The target was Retrovirus-related Pol polyprotein from transposon TNT 1-94 of Lithospermum erythrorhizon, possibly a single domain of it.

Target sequence: MGGKSLKVENFTRRNSFSLWQIKVRALLKREGFWTPLLKPAPNPEPENMAHSMLLLSLEDDIIAEVSEQDIVAELWCKLENLYMTKSLTNKLILKQRLFGLRM

Starting antibody Fv, with heavy chain (HC) and light chain (LC) each numbered sequentially: VH: QVQLQQSGDDLVKPGASVKLSCKASGYTFTDYNMDWIKQRPGQGLEWIGRIRPDNGKIYYNEIFKGKATLTVDISSSTAYIQLSSLSSEDSAVYFCARGDRRIGQDDYWGQGTSVTVSS VL: DIQMTQSPASLSASVGETVTITCRTSGDVDPFLAWYQQKQGKSPQLLVYNAEFPADGVPSRFSGSGSVTQYTLKISSLQPEDFGNYYCQHYTYSSITFGGGTKVEIK

In silico complex, binder last:
């Protein structure tokens, strides 16, 4: 990717996990790495790239907490388990504010 | 080809313990998780827990903590569930199922082992 | 904990009809939701994983969709061999739960 910088700020203990997650999912979709997270393929390199992109979008103390998850789907699930709010209303409001109606 | 061969059905008395086995073949045992699922007669599916053979880590459904104990023997590619302090509520079919770590769900299932607890 | 509500509990339909089964979750499980089919006396079989992807060998008449808290399994052109029970499942890292099931009966 030209430039190589992600436009999404890292997830930190000081910002919203829900908002960060929505933005990172959108970035992964734009860069072509969302499908490798969802659908296994014989070639693991796109999946490894998705894992690296997700890991590097985290602040260092968060990385230390999730370093054992070496598969991108596991990493995604672990982050949800640790930081995701269970509030349906809050998550839906954030999605509506950022992206409008979802399909 | 992937196969999960479960141990034979058991008839047991209340208060006893039983240990069920699930022998895996056709794949690298340590590359996948193993789930255990309970199904009472005429009822739905109930997840008991998951064990990762590669590191021994176990995740239990909270209601089965103290009831179920999951283990593996890597050298024989076999997963085990021990059910303790059996009561009539434990009478069910118990399935093992292979969990794909990449997609996280149960793509191959054993044939099930029926446990009947009778007084 | 994430609660799962699967509906309907049962349905009857004729061969050739299209039916829809719904799974609602109390929290966002996107994308980690799967669908299973269990025929009487048999082990469950995976139909759909990660909301929308068919498992290997699953007929194209089975399709999954949905996001966030509402997911559907659609069976287009229902066949006689499709009768049985259907279950949704979410599988976040520390919480795995099956829906209550839907019994599909062929008229």
């Amino acid at each position: 990717m030209g430039g190589k910088s992600l436009k999404v700020e890292n997830f930190t203990r000081r910002n919203s996990f829900s908002l960060w997650q929505i933005k990172v999912r959108a970035l992964l979709k734009r860069e072509g790495f969302w499908t490798p997270l969802l659908k296994p393929a014989p070639n693991p390199e796109p999946e490894n790239m998705a894992h690296s992109m997700l890991l590097l979008s985290l602040e260092d103390d968060i990385i230390a907490e999730v370093s054992e998850q070496d598969i991108v789907a596991e990493l995604w699930c672990k982050l949800e388990n640790l930081y995701m709010t269970k509030s349906l209303t809050n998550k839906l409001i954030l999605k509506q504010r950022l992206f409008g109606l979802r399909m | 080809q992937v196969q999960l061969q479960q141990s034979g059905d058991d008839l047991v008395k209340p208060g006893a313990s039983v240990k069920l086995s699930c022998k895996a073949s056709g794949y690298t045992f340590t590359d996948y998780n193993m789930d255990w699922i309970k199904q009472r007669p005429g009822q739905g599916l109930e997840w008991i827990g998951r064990i990762r053979p590669d590191n021994g880590k176990i995740y239990y459904n909270e209601i089965f903590k103290g009831k179920a104990t999951l283990t593996v023997d890597i050298s024989s590619s076999t997963a085990y569930i021990q059910l303790s302090s059996l009561s009539s509520e434990d009478s069910a079919v118990y399935f093992c199922a292979r969990g794909d770590r990449r997609i996280g769900q149960d793509d191959y299932w054993g044939q099930g082992t029926s446990v009947t607890v009778s007084s | 904990d994430i609660q799962m509500t699967q509906s309907p509990a049962s349905l009857s339909a004729s061969v050739g009809e299209t039916v829809t089964i719904t799974c609602r979750t109390s929290g966002d499980v996107d994308p980690f939701l799967a669908w299973y089919q269990q025929k009487q006396g048999k082990s469950p079989q995976l139909l759909v994983y990660n909301a929308e992807f068919p498992a290997d060998g699953v007929p194209s008449r089975f399709s999954g969709s949905g996001s966030v808290t509402q997911y559907t399994l659609k069976i287009s052109s229902l066949q006689p061999e499709d009768f049985g029970n259907y279950y949704c499942q979410h599988y976040t890292y520390s919480s795995i739960t099956f829906g209550g099931g839907t019994k599909v009966e062929i008229k």

All structures and binding effects here were computed, not measured.

## Design 1: LC Y93H

LC Y93, in CDR-L3, lay against C77 and K78 on a target helix. With histidine there, the predicted effect was negative relative to the starting Fv. No reliable pose emerged; the smaller, more polar ring may have covered the helix less well.

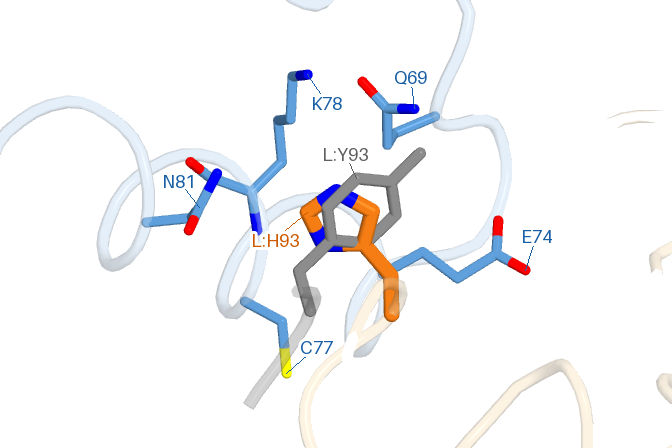
LC Y93H laid onto the earlier pose, with the old side chain gray, the new one orange, and target Q69, E74, C77, K78 and N81 blue. Throughout, dashed lines are the polar contacts of just the one model drawn; only those that persist from model to model count as bonds in the text.

## Design 2: LC N50I

In CDR-L2, LC N50 touched target L38 and hydrogen-bonded to its backbone. The isoleucine version was expected to be a much weaker binder than the incumbent, still the starting Fv. Its placement was uncertain, but a hydrocarbon side chain cannot supply that bond, a likely cause.

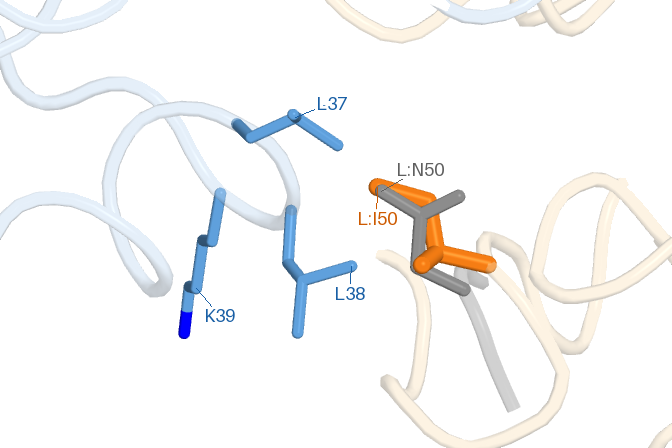
LC N50I with target L37, L38 and K39.

## Design 3: LC P31H

Histidine replaced LC P31, a CDR-L1 residue resting on target W34 and L38. By the model, this design was less likely to bind. It had no dependable pose. Proline probably offered both a compact nonpolar surface and a stiffer loop.

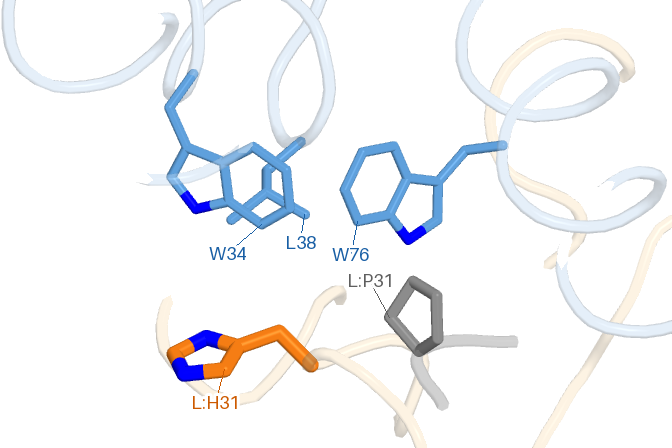
LC P31H with target W34, L38 and W76.

## Design 4: LC N50F

Phenylalanine took the place of LC N50, the hydrogen-bond partner of the target L38 backbone. The predicted effect was strongly negative, and the complex could not be placed with confidence. Like isoleucine, the ring lacks a polar group, suggesting that nonpolar bulk could not substitute for the bond.

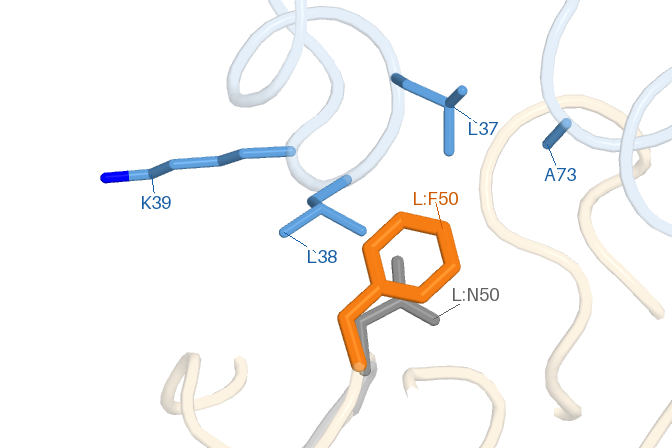
LC N50F laid onto the earlier pose, with target L37, L38, K39 and A73.

## Design 5: LC F32K and LC F53Y

LC F32 in CDR-L1 sat against target W76 and C77, and LC F53 in CDR-L2 against target L38 and K39. Replacing them with lysine and tyrosine gave what was expected to be a far weaker binder, without a trustworthy pose. A charge on the nonpolar W76 patch was a plausible cause, though the two replacements were not separated.

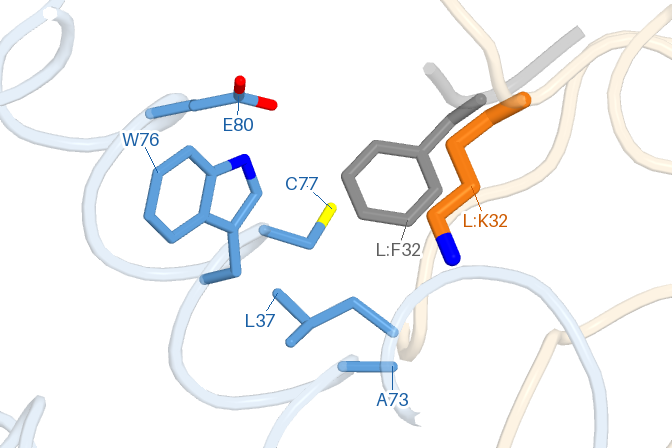
LC F32K with target L37, A73, W76, C77 and E80.

## Design 6: HC R101K

HC R101, in CDR-H3, formed salt bridges with target D70 and E74 and leaned on I71. With lysine, binding was much less likely, by the model, and no pose was convincing. The charge was preserved, so arginine's longer reach and broad guanidinium group probably mattered.

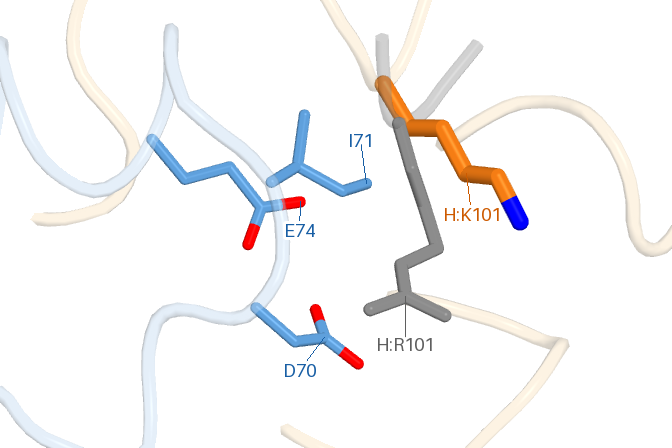
HC R101K with target D70, I71 and E74.

## Design 7: HC R102V

Valine replaced HC R102, which touched target P40 and I71, hydrogen-bonded to the A41 backbone and made a salt bridge with E47. The predicted effect was large and negative. The pose was unresolved, but a short, uncharged side chain presumably could not sustain those polar links.

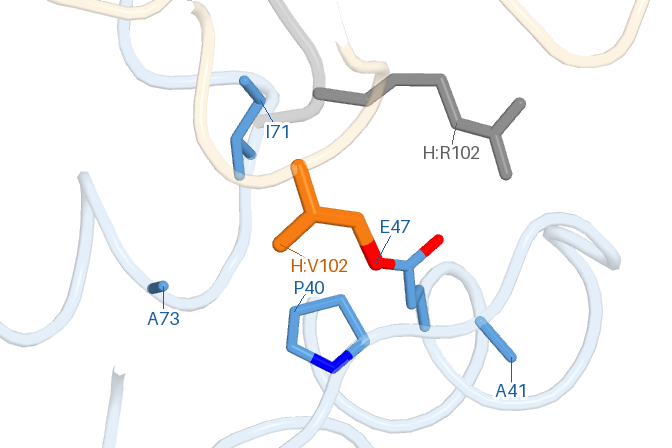
HC R102V with target P40, A41, E47, I71 and A73.

## Design 8: LC Y91F

LC Y91, in CDR-L3, only grazed target C77. The phenylalanine version was expected to be a stronger binder and became the incumbent. Its ring settled against C77, although LC S94 lost its hydrogen bond to target N81. Removing the hydroxyl may have relieved an awkward fit near the helix.

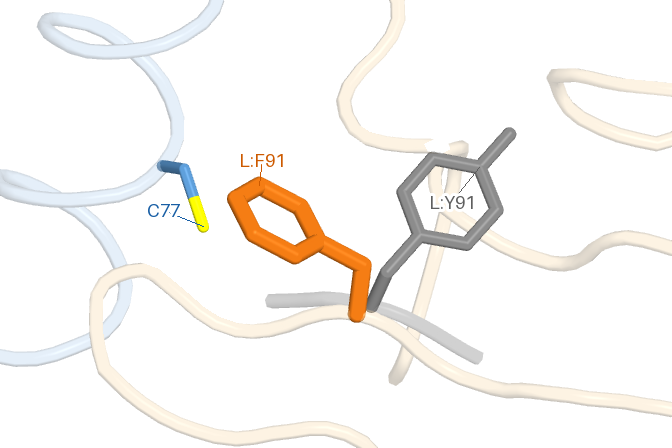
LC Y91F with target C77.

## Design 9: HC K57R and LC F91P

HC K57, in CDR-H2, formed a salt bridge with target E68, while LC F91 touched target C77. With arginine and proline in their places, the predicted effect was positive, and both were carried forward. HC R57 kept the bridge, and HC R52 gained a hydrogen bond to the target E68 backbone. LC P91 made no lasting contact, so a ring on C77 was apparently unnecessary there. Neither replacement could be credited alone.

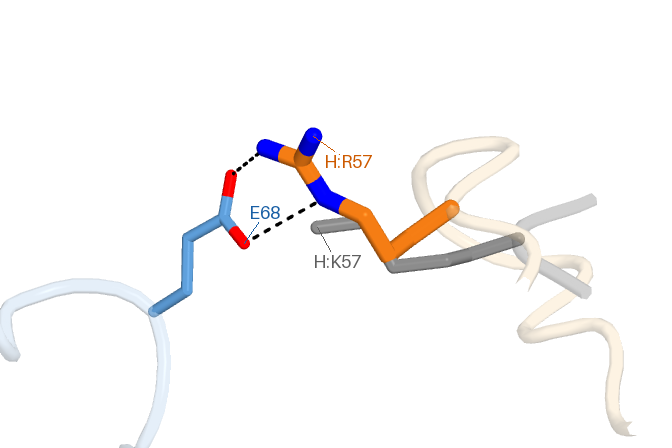
HC K57R with target E68.

## Design 10: LC F53D and LC Y93D

In the incumbent, LC F53 covered target L38 and K39, and LC Y93 met target K78 and N81. Aspartate at both positions made the Fv far less likely to bind, by the model. No credible pose remained. Nearby target lysines apparently did not compensate for losing two aromatic surfaces, though each replacement's share was unknown.

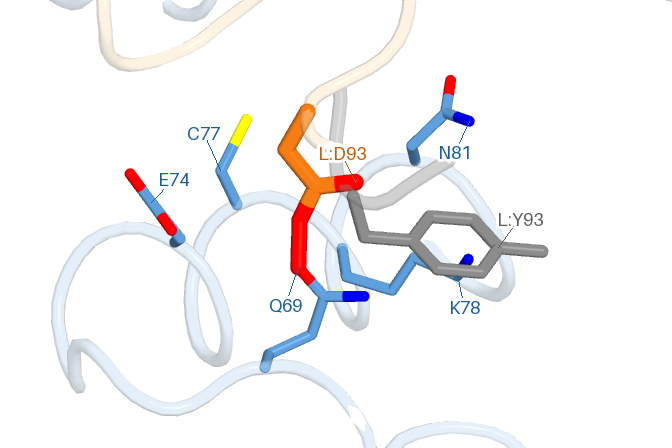
LC Y93D with target Q69, E74, C77, K78 and N81.

## Design 11: HC R57M

Methionine replaced HC R57, the salt-bridge partner of target E68. The predicted effect was about neutral, and the incumbent stayed. HC M57 had no persistent target contact, and the HC R52 bond to the target E68 backbone disappeared. Both links therefore seemed dispensable, as solvent-exposed polar contacts often are.

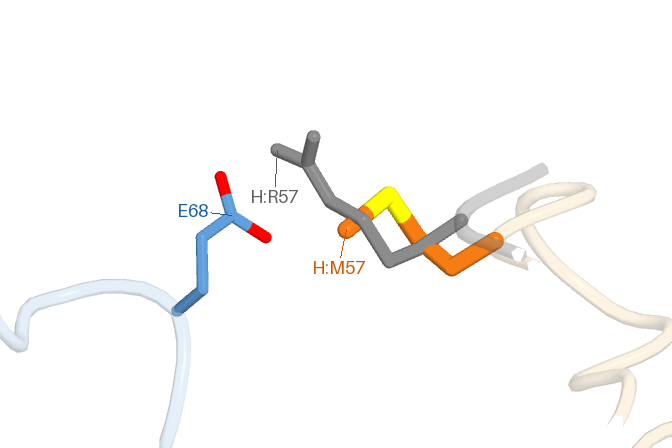
HC R57M with target E68.

## Design 12: HC G104F

HC G104, in CDR-H3, had no stable contact with the target. With phenylalanine there, the Fv was expected to be a stronger binder, and it became the incumbent. The ring lay against target E74 and C77, probably filling unused space along the helix.

The pose also shifted. HC R52 traded its bond to the target E68 backbone for a salt bridge with E74. LC D30 gained a backbone hydrogen bond to target R25, and LC P31 regained contact with target W34. HC R101 lost its bridge to target D70, and HC R102 its bond to target A41. The benefit may thus have reflected the whole rearrangement.

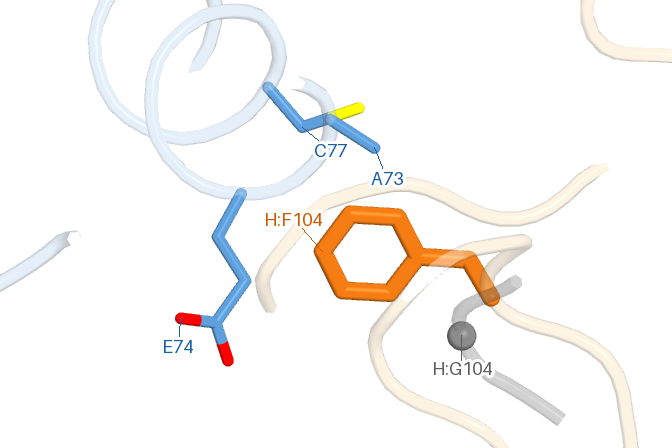
HC G104F with target A73, E74 and C77.

## Design 13: LC Y49W

The framework residue LC Y49 rested on target K39. Tryptophan made binding less likely, by the model, and was not kept. It still touched K39, but the pose moved: LC F32 and N50 stopped packing against target L38, and LC D30 lost its bond to target R25. New contacts, including an LC D28 salt bridge with target R25 and the restored HC R102 bond to target A41, apparently fell short. The larger ring may have pushed the LC off L38.

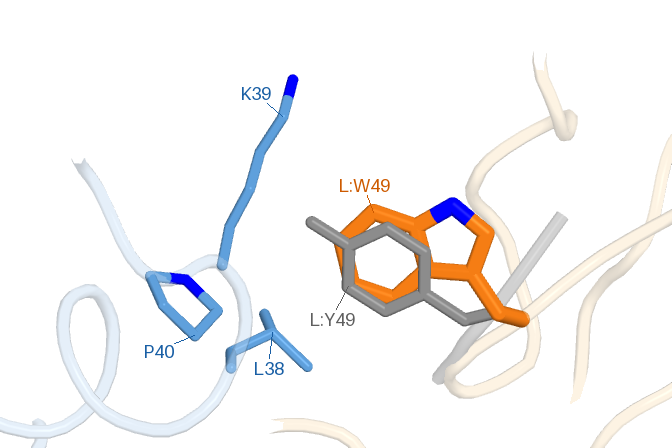
LC Y49W with target L38, K39 and P40.

## Design 14: LC N50L

LC N50 still touched target L38 and bonded to its backbone. For leucine, the predicted effect was strongly negative, with no reliable pose. Leucine roughly mimics asparagine's shape, so this result, alongside isoleucine and phenylalanine, pointed to the amide as the important feature.

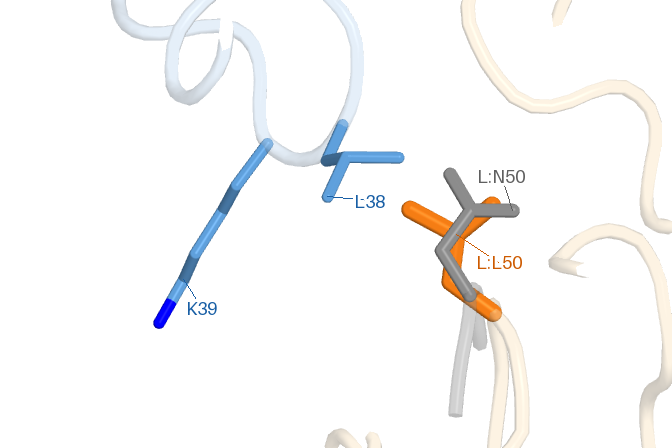
LC N50L with target L38 and K39.

## Design 15: LC Y93L

LC Y93 now hydrogen-bonded to target Q69 and spanned E74, C77, K78 and N81. The leucine version was expected to be a weaker binder than the incumbent. It kept E74, C77 and K78 but lost Q69 and N81. Elsewhere, LC S94 lost its bond to target N81 and LC F32 left target L38, while HC R102 and F104 gained target A41 and A73, respectively. As with histidine, the side chain probably lacked tyrosine's reach and breadth.

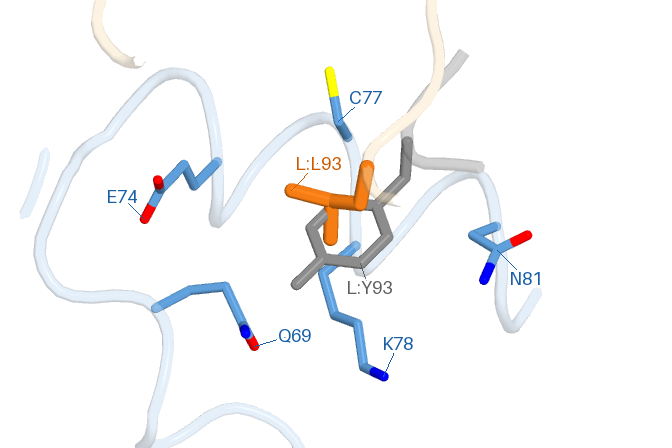
LC Y93L with target Q69, E74, C77, K78 and N81.

## The resulting Fv

Design 12 was the best overall, carrying HC K57R, HC G104F and LC Y91P (by way of phenylalanine). It had a confidently modelled interface and was expected to be a much stronger binder than the starting Fv.

Final sequence: VH: QVQLQQSGDDLVKPGASVKLSCKASGYTFTDYNMDWIKQRPGQGLEWIGRIRPDNGRIYYNEIFKGKATLTVDISSSTAYIQLSSLSSEDSAVYFCARGDRRIFQDDYWGQGTSVTVSS VL: DIQMTQSPASLSASVGETVTITCRTSGDVDPFLAWYQQKQGKSPQLLVYNAEFPADGVPSRFSGSGSVTQYTLKISSLQPEDFGNYYCQHPTYSSITFGGGTKVEIK

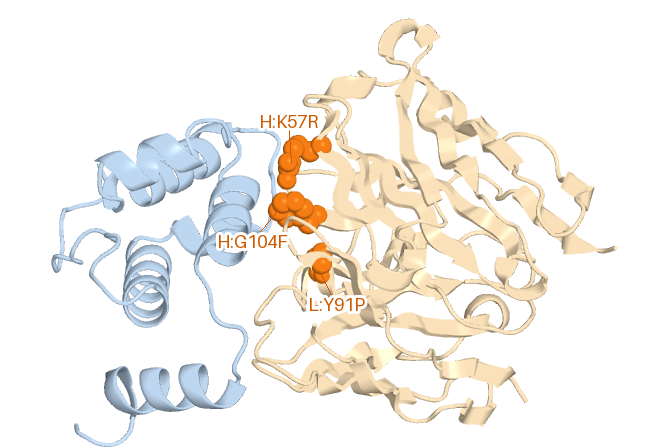
The final complex, with the target pale blue, the binder pale orange and side chains differing from the start as orange spheres.

## What the target wants

The predictions favored aromatic cover along the target helix around C77: phenylalanine at HC 104 and LC 32, and tyrosine at LC 93. Around target L38 and K39, they favored asparagine at LC 50 for the backbone hydrogen bond, compact proline at LC 31, and tyrosine at LC 49, with LC F53 alongside. Target E74 and E47 were best served by arginines at HC 101 and 102, joined at E74 by HC R52. LC D28 paired with target K95 but was never varied. HC 57 was tolerant, and LC 91 needed no direct contact.

The changes to avoid, by the model, were nonpolar residues at LC 50, shorter side chains at HC 101, HC 102 or LC 93, and larger rings at LC 31 or 49. Charges in place of the interface aromatics also fared poorly, though they were tried only in paired replacements.